# Side-chain substitutions in a minibinder against a bacterial glutaredoxin domain

The target, a bacterial glutaredoxin domain-containing protein, presents a surface where nonpolar and charged groups lie close together. A binder has to displace water from the former without leaving the latter buried and unpaired.

Target sequence: MITVYGMPSCPDCAAVEEQIRGREDFRMVDIGAHVVHLKAFLHLRDTCPEFDEARRMGYAGIPCFVLEDGSVTLDPKDVGLE

Starting minibinder, 71 residues: GELSEEENRMIEEFFEGLFADMGPEEVFSTPSRAMVLRLFLREHFIRNGASEETIRRALSAFDSLLEAFLQ

Computed backbone of the complex, before any changes:
């Protein structure tokens, strides 16, 4: 199960959601739905080096992908998406 | 005022939830965290049917807290 953090209002996140609709190997976490989800995402954003550019440039860093082994990527191609 | 009591409570509940497990120092600690929080705040209120004025006031309150903390 790959976990995707994002928000419906983000166009890149909406594109990912369309690609994963009906698939059981992905799960979308809406960080706009509940503060608990936002806090979980911020912890990733604060601690994972994959967000170095986002932190430096002021980008949100969504969508982001957390694999079952705990590795993180911001590139949908790394998880077989467009 | 311009906001109903329900709208004011909506704003209060959001900030209460945000700070429940984190203090302002932790909430605002990363250089760009404020942008993510601002997007989340805006999205949260839109999804709860808030008026444009409620959203504007919530964002203004957030911006004021951020400025006060960075001082």
């Amino acid at each position: 199960m790959i976990t995707v953090y994002g928000m419906p209002s983000c166009p890149d996140c909406a594109a990912v959601e369309e690609q994963i609709r009906g698939r059981e190997d992905f799960r979308m976490v809406d960080i706009g739905a509940h503060v608990v989800h936002l806090k979980a995402f911020l912890h990733l954003r604060d601690t994972c080096p994959e967000f170095d550019e986002a932190r430096r440039m002021g980008y949100a860093g969504i969508p982001c992908f957390v694999l079952e082994d705990g590795s993180v990527t911001l590139d949908p191609k790394d998880v077989g998406l467009e | 005022g311009e906001l109903s009591e329900e709208e004011n409570r909506m704003i209060e509940e959001f900030f209460e939830g945000l700070f429940a497990d984190m203090g302002p120092e932790e909430v605002f600690s990363t250089p760009s965290r404020a942008m993510v929080l601002r997007l989340f705040l805006r999205e949260h209120f839109i999804r709860n049917g808030a008026s444009e004025e409620t959203i504007r006031r919530a964002l203004s309150a957030f911006d004021s807290l951020l400025e006060a903390f960075l001082q």

All structures and binding effects here are computed, and experiments might show otherwise. Each round applies substitutions to the incumbent, the best design so far, and is judged against it.

## Round 1: Ser32Asp/Arg47Gln

Ser32Asp/Arg47Gln, in binder helix 3, is predicted to be advantageous and is carried forward. The starting design cannot be placed reliably on the target, whereas this variant can. Asp32 forms a salt bridge with target Arg45 and lies against Arg55, a basic setting suited to a carboxylate. Gln47 hydrogen-bonds to target Asp30 and touches Pro8 and Gly32. Either substitution could account for the gain.

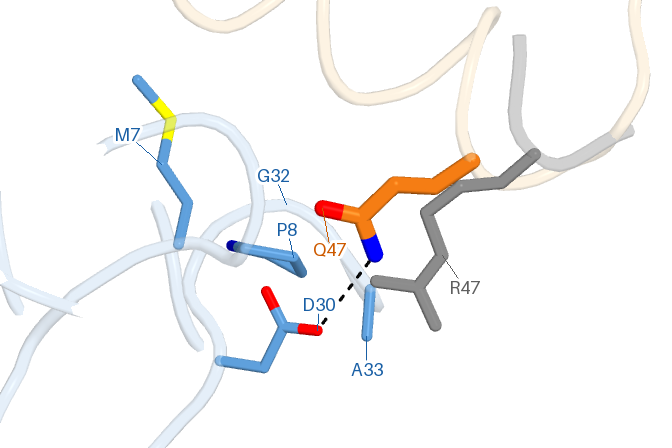
Arg47Gln near target Pro8, Asp30 and Gly32, with the old side chain gray, the new one orange and target residues blue. In every panel, a dashed line is a polar contact in that particular model; the text counts only contacts that most of the models share.

## Round 2: Phe40Asn

Predicted affinity is much lower with Phe40Asn in helix 3. The incumbent's Phe40 sits among target Met7, Ile31, Leu38, Phe41, Leu42 and Ala60, while the variant has no dependable placement. A small polar amide probably cannot cover this hydrophobic patch.

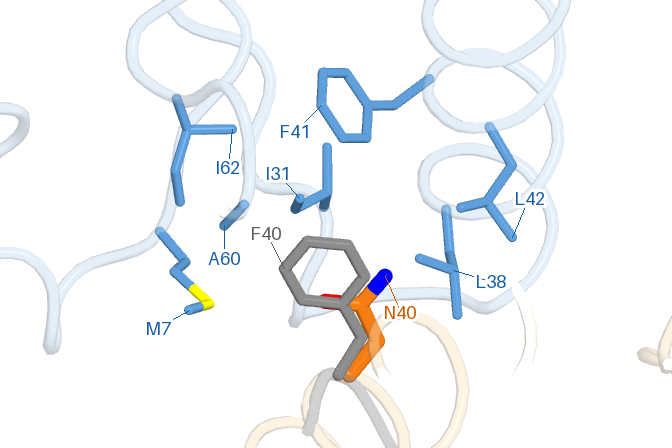
Phe40Asn laid onto the earlier pose, among target Met7, Ile31, Leu38 and Phe41.

## Round 3: Arg33Lys

Arg33Lys in helix 3 gives much higher predicted affinity and is retained. Both side chains form a salt bridge with target Asp46, and lysine gives up arginine's contact with target Leu42. These contacts do not explain so large a gain.

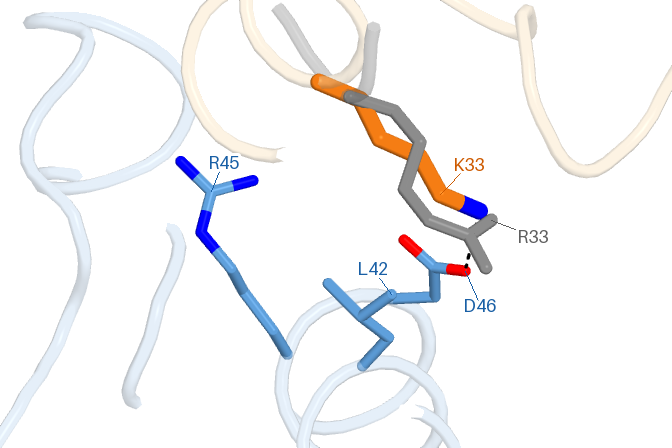
Arg33Lys beside target Leu42, Arg45 and Asp46.

## Round 4: Leu37Val/His44Asn

The helix 3 pair Leu37Val/His44Asn is predicted to be advantageous and joins the incumbent. Val37, like leucine, only grazes target Leu38 and Leu42. Asn44 keeps the hydrogen bond to the target Gly32 backbone but loses histidine's packing against His34.

The binder also shifts. Its Asp21 reaches target Val35, and its Met22 and Lys33 reach target Leu42, while its Phe14 and Gly17 lose contacts. The benefit may come from this repositioning.

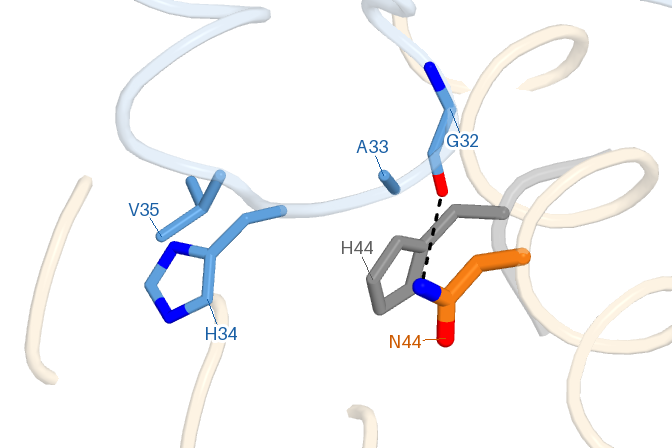
His44Asn near target Gly32 and His34.

## Round 5: Asp32Asn/Met35Tyr/Leu39Arg

Asp32Asn/Met35Tyr/Leu39Arg, all in helix 3, is predicted to be severely damaging, and no reliable bound arrangement emerges. In the incumbent, Asp32 pairs with target Arg45, Met35 rests on target Gly58 and Tyr59, and Leu39 meets target Met7. The lost acid, the bulkier ring and a charge beside methionine are all plausible causes.

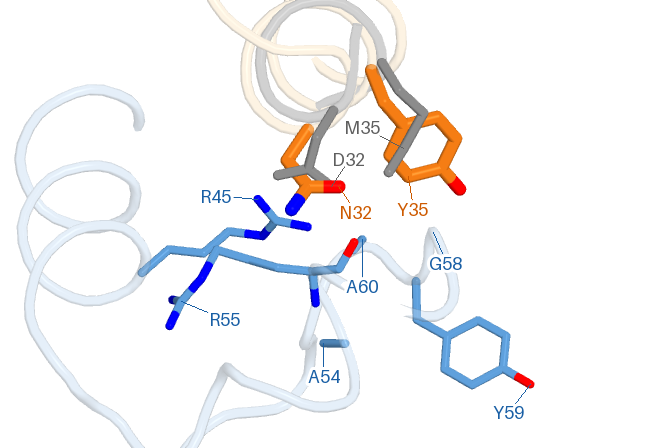
Asp32Asn/Met35Tyr laid onto the earlier pose, near target Arg45, Arg55, Gly58 and Tyr59.

## Round 6: Met35Leu/Leu39Ile

With Met35Leu/Leu39Ile in helix 3, predicted affinity is far lower. Ile39 still meets target Met7, but Leu35 loses target Tyr59 and only brushes Gly58, suggesting that branched leucine lacks methionine's reach. The salt bridge from binder Asp21 to target Lys39 also disappears, and binder Glu26 approaches the like-charged target Asp46.

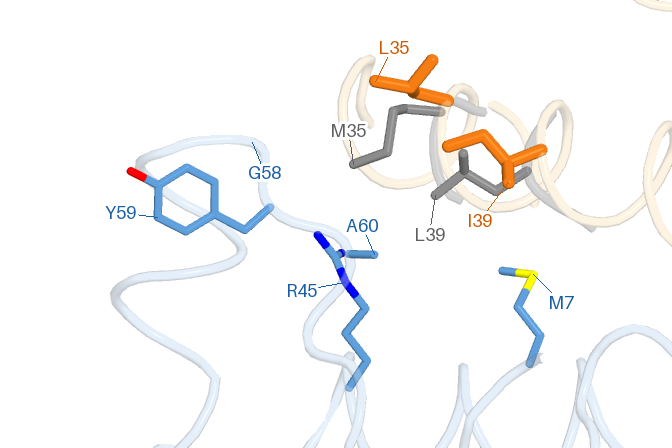
Met35Leu/Leu39Ile with target Met7, Gly58 and Tyr59.

## Round 7: Leu18Met/Leu39Phe/Phe40Tyr

Leu18Met/Leu39Phe/Phe40Tyr lowers predicted affinity. In helix 1, Met18 loses leucine's faint contact with target Val35. Phe39 touches target Ala60 as well as Met7, and Tyr40 hydrogen-bonds to the target Val35 backbone but leaves Ile31. Binder Glu43 also stops packing against target Ser9. Adjacent aromatic rings may alter how helix 3 sits, though the individual effects are unresolved.

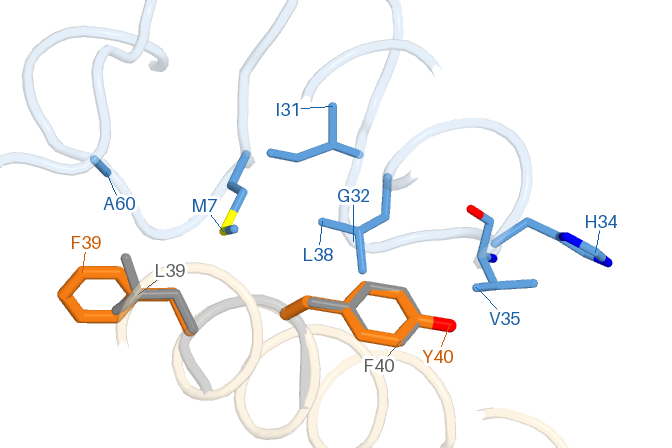
Leu39Phe/Phe40Tyr with target Met7, Ile31, Val35 and Ala60.

## Round 8: Leu39Ile/Phe40Trp/Gln47Arg

The helix 3 combination Leu39Ile/Phe40Trp/Gln47Arg is predicted to be strongly damaging. Trp40 hydrogen-bonds to the target Ile31 backbone but loses packing against Gly32 and His34, and Ile39 only skims target Met7 and Ala60. Arg47 turns the hydrogen bond with target Asp30 into a salt bridge. The new bonds apparently fail to offset the losses, which include the links from binder Asp21 to target Lys39 and from binder Glu43 to the target Ser9 backbone.

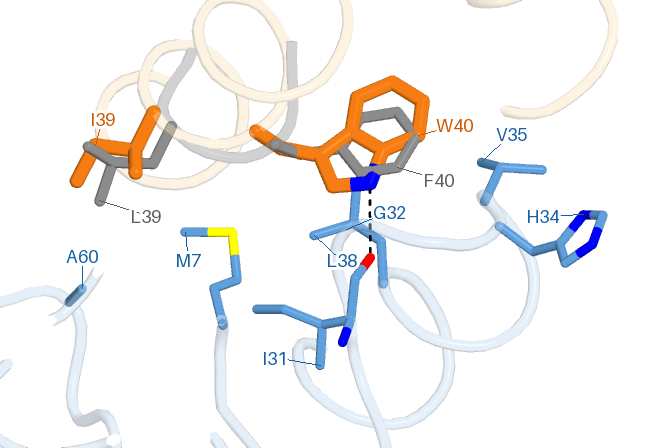
Leu39Ile/Phe40Trp with target Met7, Ile31, Val35 and Leu38.

## Round 9: Asp21Phe/Leu39Val/Phe40Ile

Much lower predicted affinity follows from Asp21Phe/Leu39Val/Phe40Ile. Phe21, in helix 1, spreads over target Val35, Val36 and Lys39 but cannot keep the salt bridge to that lysine. Val39 still touches target Met7. Ile40 retains target Ile31 and Leu38 while losing Gly32, His34 and Val35. Both the missing charge and the missing ring at binder position 40 may contribute.

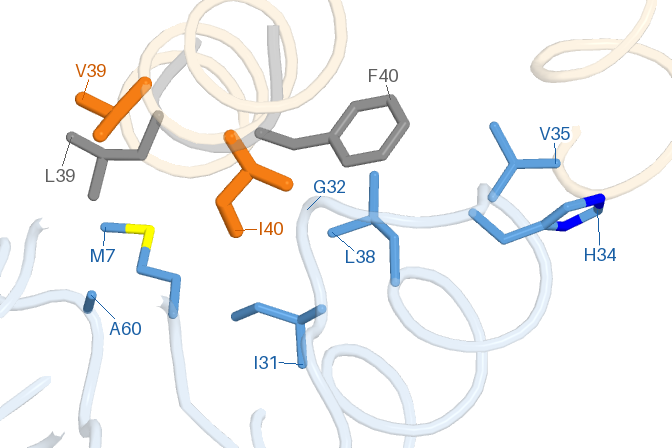
Leu39Val/Phe40Ile with target Met7, Ile31 and Leu38.

## Round 10: Asp32Asn/Glu43Gly

Asp32Asn/Glu43Gly in helix 3 is predicted to be highly damaging. Asn32 replaces the salt bridge with hydrogen bonds to target Arg45 and the Arg55 backbone. Glu43 lies against target Met7, Pro8, Ser9 and Gly32 and hydrogen-bonds to Ser9, whereas glycine scarcely reaches that serine. Any relief of repulsion from target Asp30 seems too small to compensate.

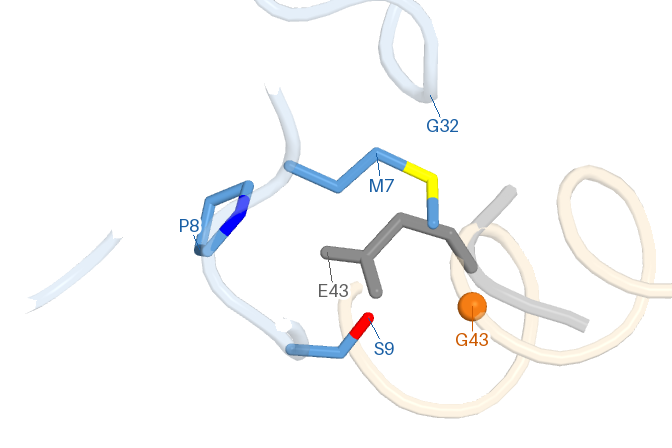
Glu43Gly beside target Met7, Pro8, Ser9 and Gly32.

## Round 11: Asp32Glu/Val36Ala/Leu39Ile

Predicted affinity is far lower for Asp32Glu/Val36Ala/Leu39Ile in helix 3, and the variant's placement is uncertain. Alanine probably covers less of target Phe41, Leu42 and Arg45 than Val36 does. Glu32 keeps the charge that pairs with target Arg45 but is longer, and Ile39 changes the branching beside target Met7, so the cause remains open.

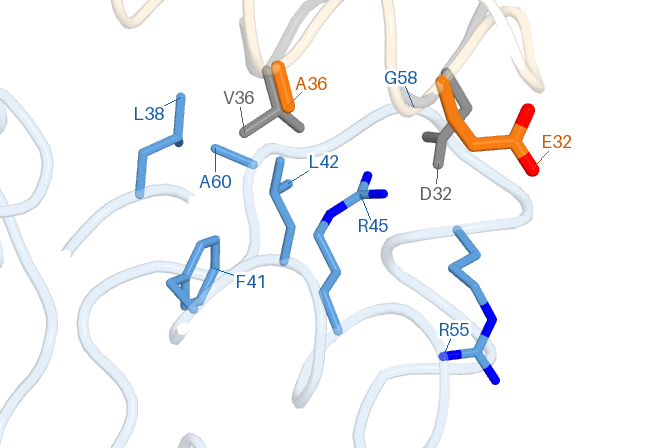
Asp32Glu/Val36Ala with target Phe41, Leu42, Arg45 and Arg55.

## Round 12: Leu18Ile/Val37Ala

Leu18Ile/Val37Ala, spanning helices 1 and 3, is predicted to be very damaging. Ile18 stays in marginal contact with target Val35 and now grazes Leu38, while Ala37 loses valine's light contact with target Leu38 and Leu42. Such small changes explain little. Altered packing within the binder might underlie losses elsewhere, such as binder Lys33 leaving target Leu42.

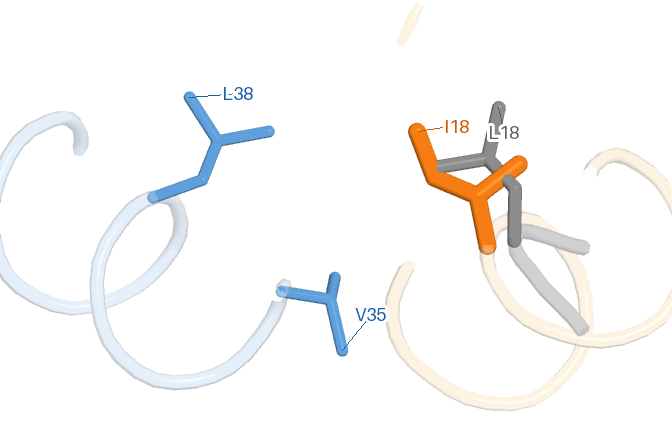
Leu18Ile near target Val35 and Leu38.

## Round 13: Gly17Glu

Gly17Glu in helix 1 sharply lowers predicted affinity. Glycine makes no lasting contact, whereas Glu17 touches target Val35 and hydrogen-bonds through its own backbone to target Lys39. The cost may arise elsewhere: binder Asp21 leaves target Val35, binder Glu43 loses its bond to the target Ser9 backbone, and binder Glu26 nears target Asp46.

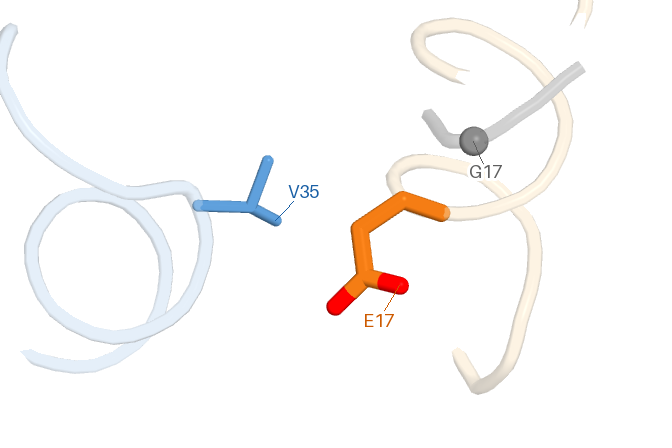
Gly17Glu beside target Val35.

## Round 14: Asp21Glu

Asp21Glu in helix 1 is predicted to be tolerated, with essentially no change, so the incumbent stands. The longer acid preserves the contact with target Val35 and the salt bridge to Lys39, and adds packing against that lysine. Either length appears to serve.

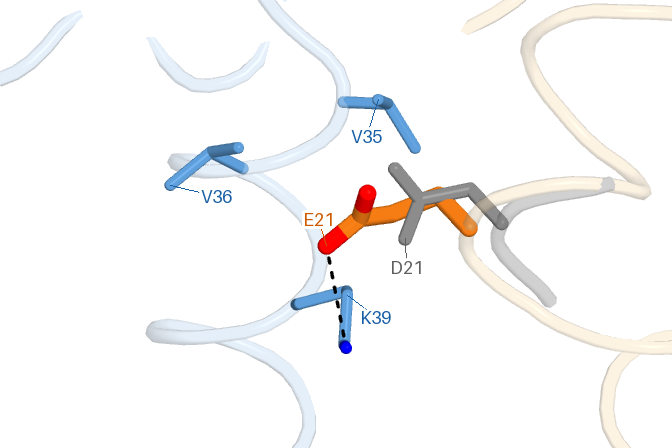
Asp21Glu with target Val35, Val36 and Lys39.

## Round 15: Asp32Leu

For Asp32Leu in helix 3, predicted affinity is much lower. Leucine still lies against target Arg55 and adds Gly58, but the salt bridge to target Arg45 is gone. This single substitution suggests that nonpolar contact cannot replace a carboxylate near these arginines.

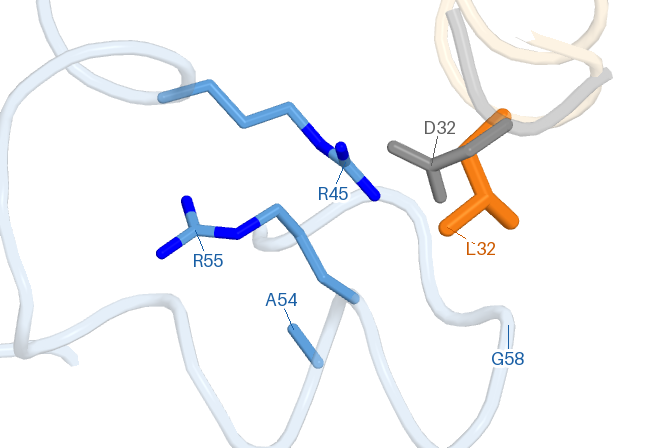
Asp32Leu with target Arg45, Arg55 and Gly58.

## Round 16: Gly17Glu/Asp21Glu/Phe40Tyr

Gly17Glu/Asp21Glu/Phe40Tyr is predicted to be advantageous and becomes the incumbent. Tyr40 keeps phenylalanine's contacts with target Ile31, Gly32, His34, Val35 and Leu38 and adds a hydrogen bond to the Val35 backbone. Glu21 maintains the salt bridge to target Lys39, and Glu17 only brushes target Val35.

Since Gly17Glu alone is predicted to be very damaging and Asp21Glu neutral, tyrosine is a plausible contributor. However, it is never tested alone and also occurs in the unsuccessful round 7 variant, so the gain may depend on the combination.

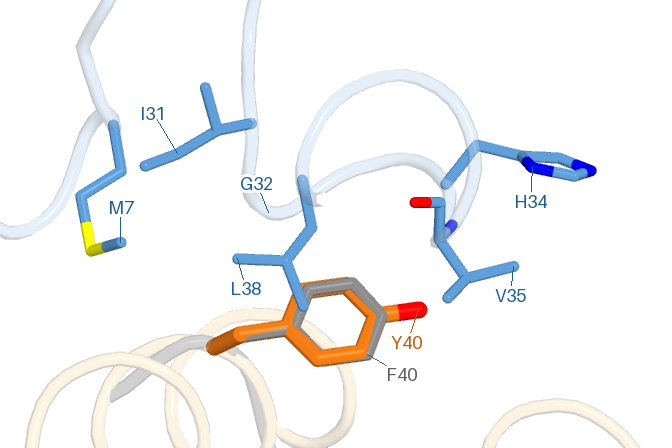
Phe40Tyr among target Ile31, Gly32, His34, Val35 and Leu38.

## The resulting design

The best design carries Gly17Glu/Asp21Glu/Ser32Asp/Arg33Lys/Leu37Val/Phe40Tyr/His44Asn/Arg47Gln. Its interface is confidently modelled, and its predicted affinity is far higher than that of the start.

Final sequence: GELSEEENRMIEEFFEELFAEMGPEEVFSTPDKAMVVRLYLRENFIQNGASEETIRRALSAFDSLLEAFLQ

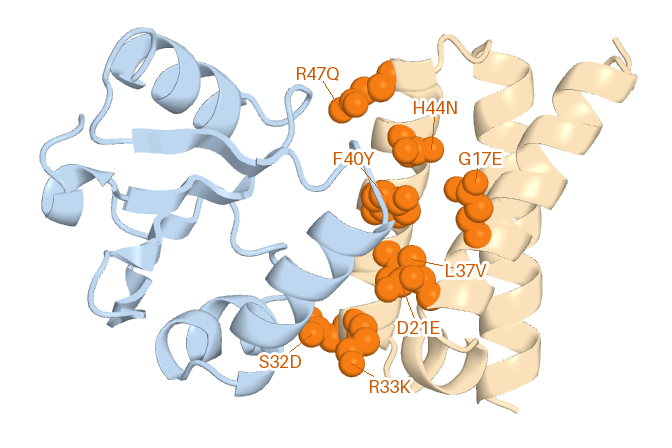
The final complex, with the target pale blue, the binder pale orange and side chains that differ from the start as orange spheres.

## What the predictions favor

Binder helix 3 carries most of the interface. At its centre, the predictions favor phenylalanine or tyrosine at position 40, against target Ile31, Val35 and Leu38. Binder Met35, Val36 and Leu39 appear worth keeping, although each is replaced only alongside other substitutions.

Around this centre, they favor matched polar groups: Asp32 for target Arg45, lysine over arginine at 33 for target Asp46, and either acid at helix 1 position 21 for target Lys39. Binder Glu43, Asn44 and Gln47 supply hydrogen bonds to target Ser9, Gly32 and Asp30, respectively.

Single substitutions argue against a small polar residue at binder position 40, a nonpolar one at 32, and Glu17 on its own. Combinations caution against isoleucine or tryptophan at 40 and against trimming positions 36, 37 or 43 to alanine or glycine. A new contact often fails to raise predicted affinity when established ones are lost elsewhere.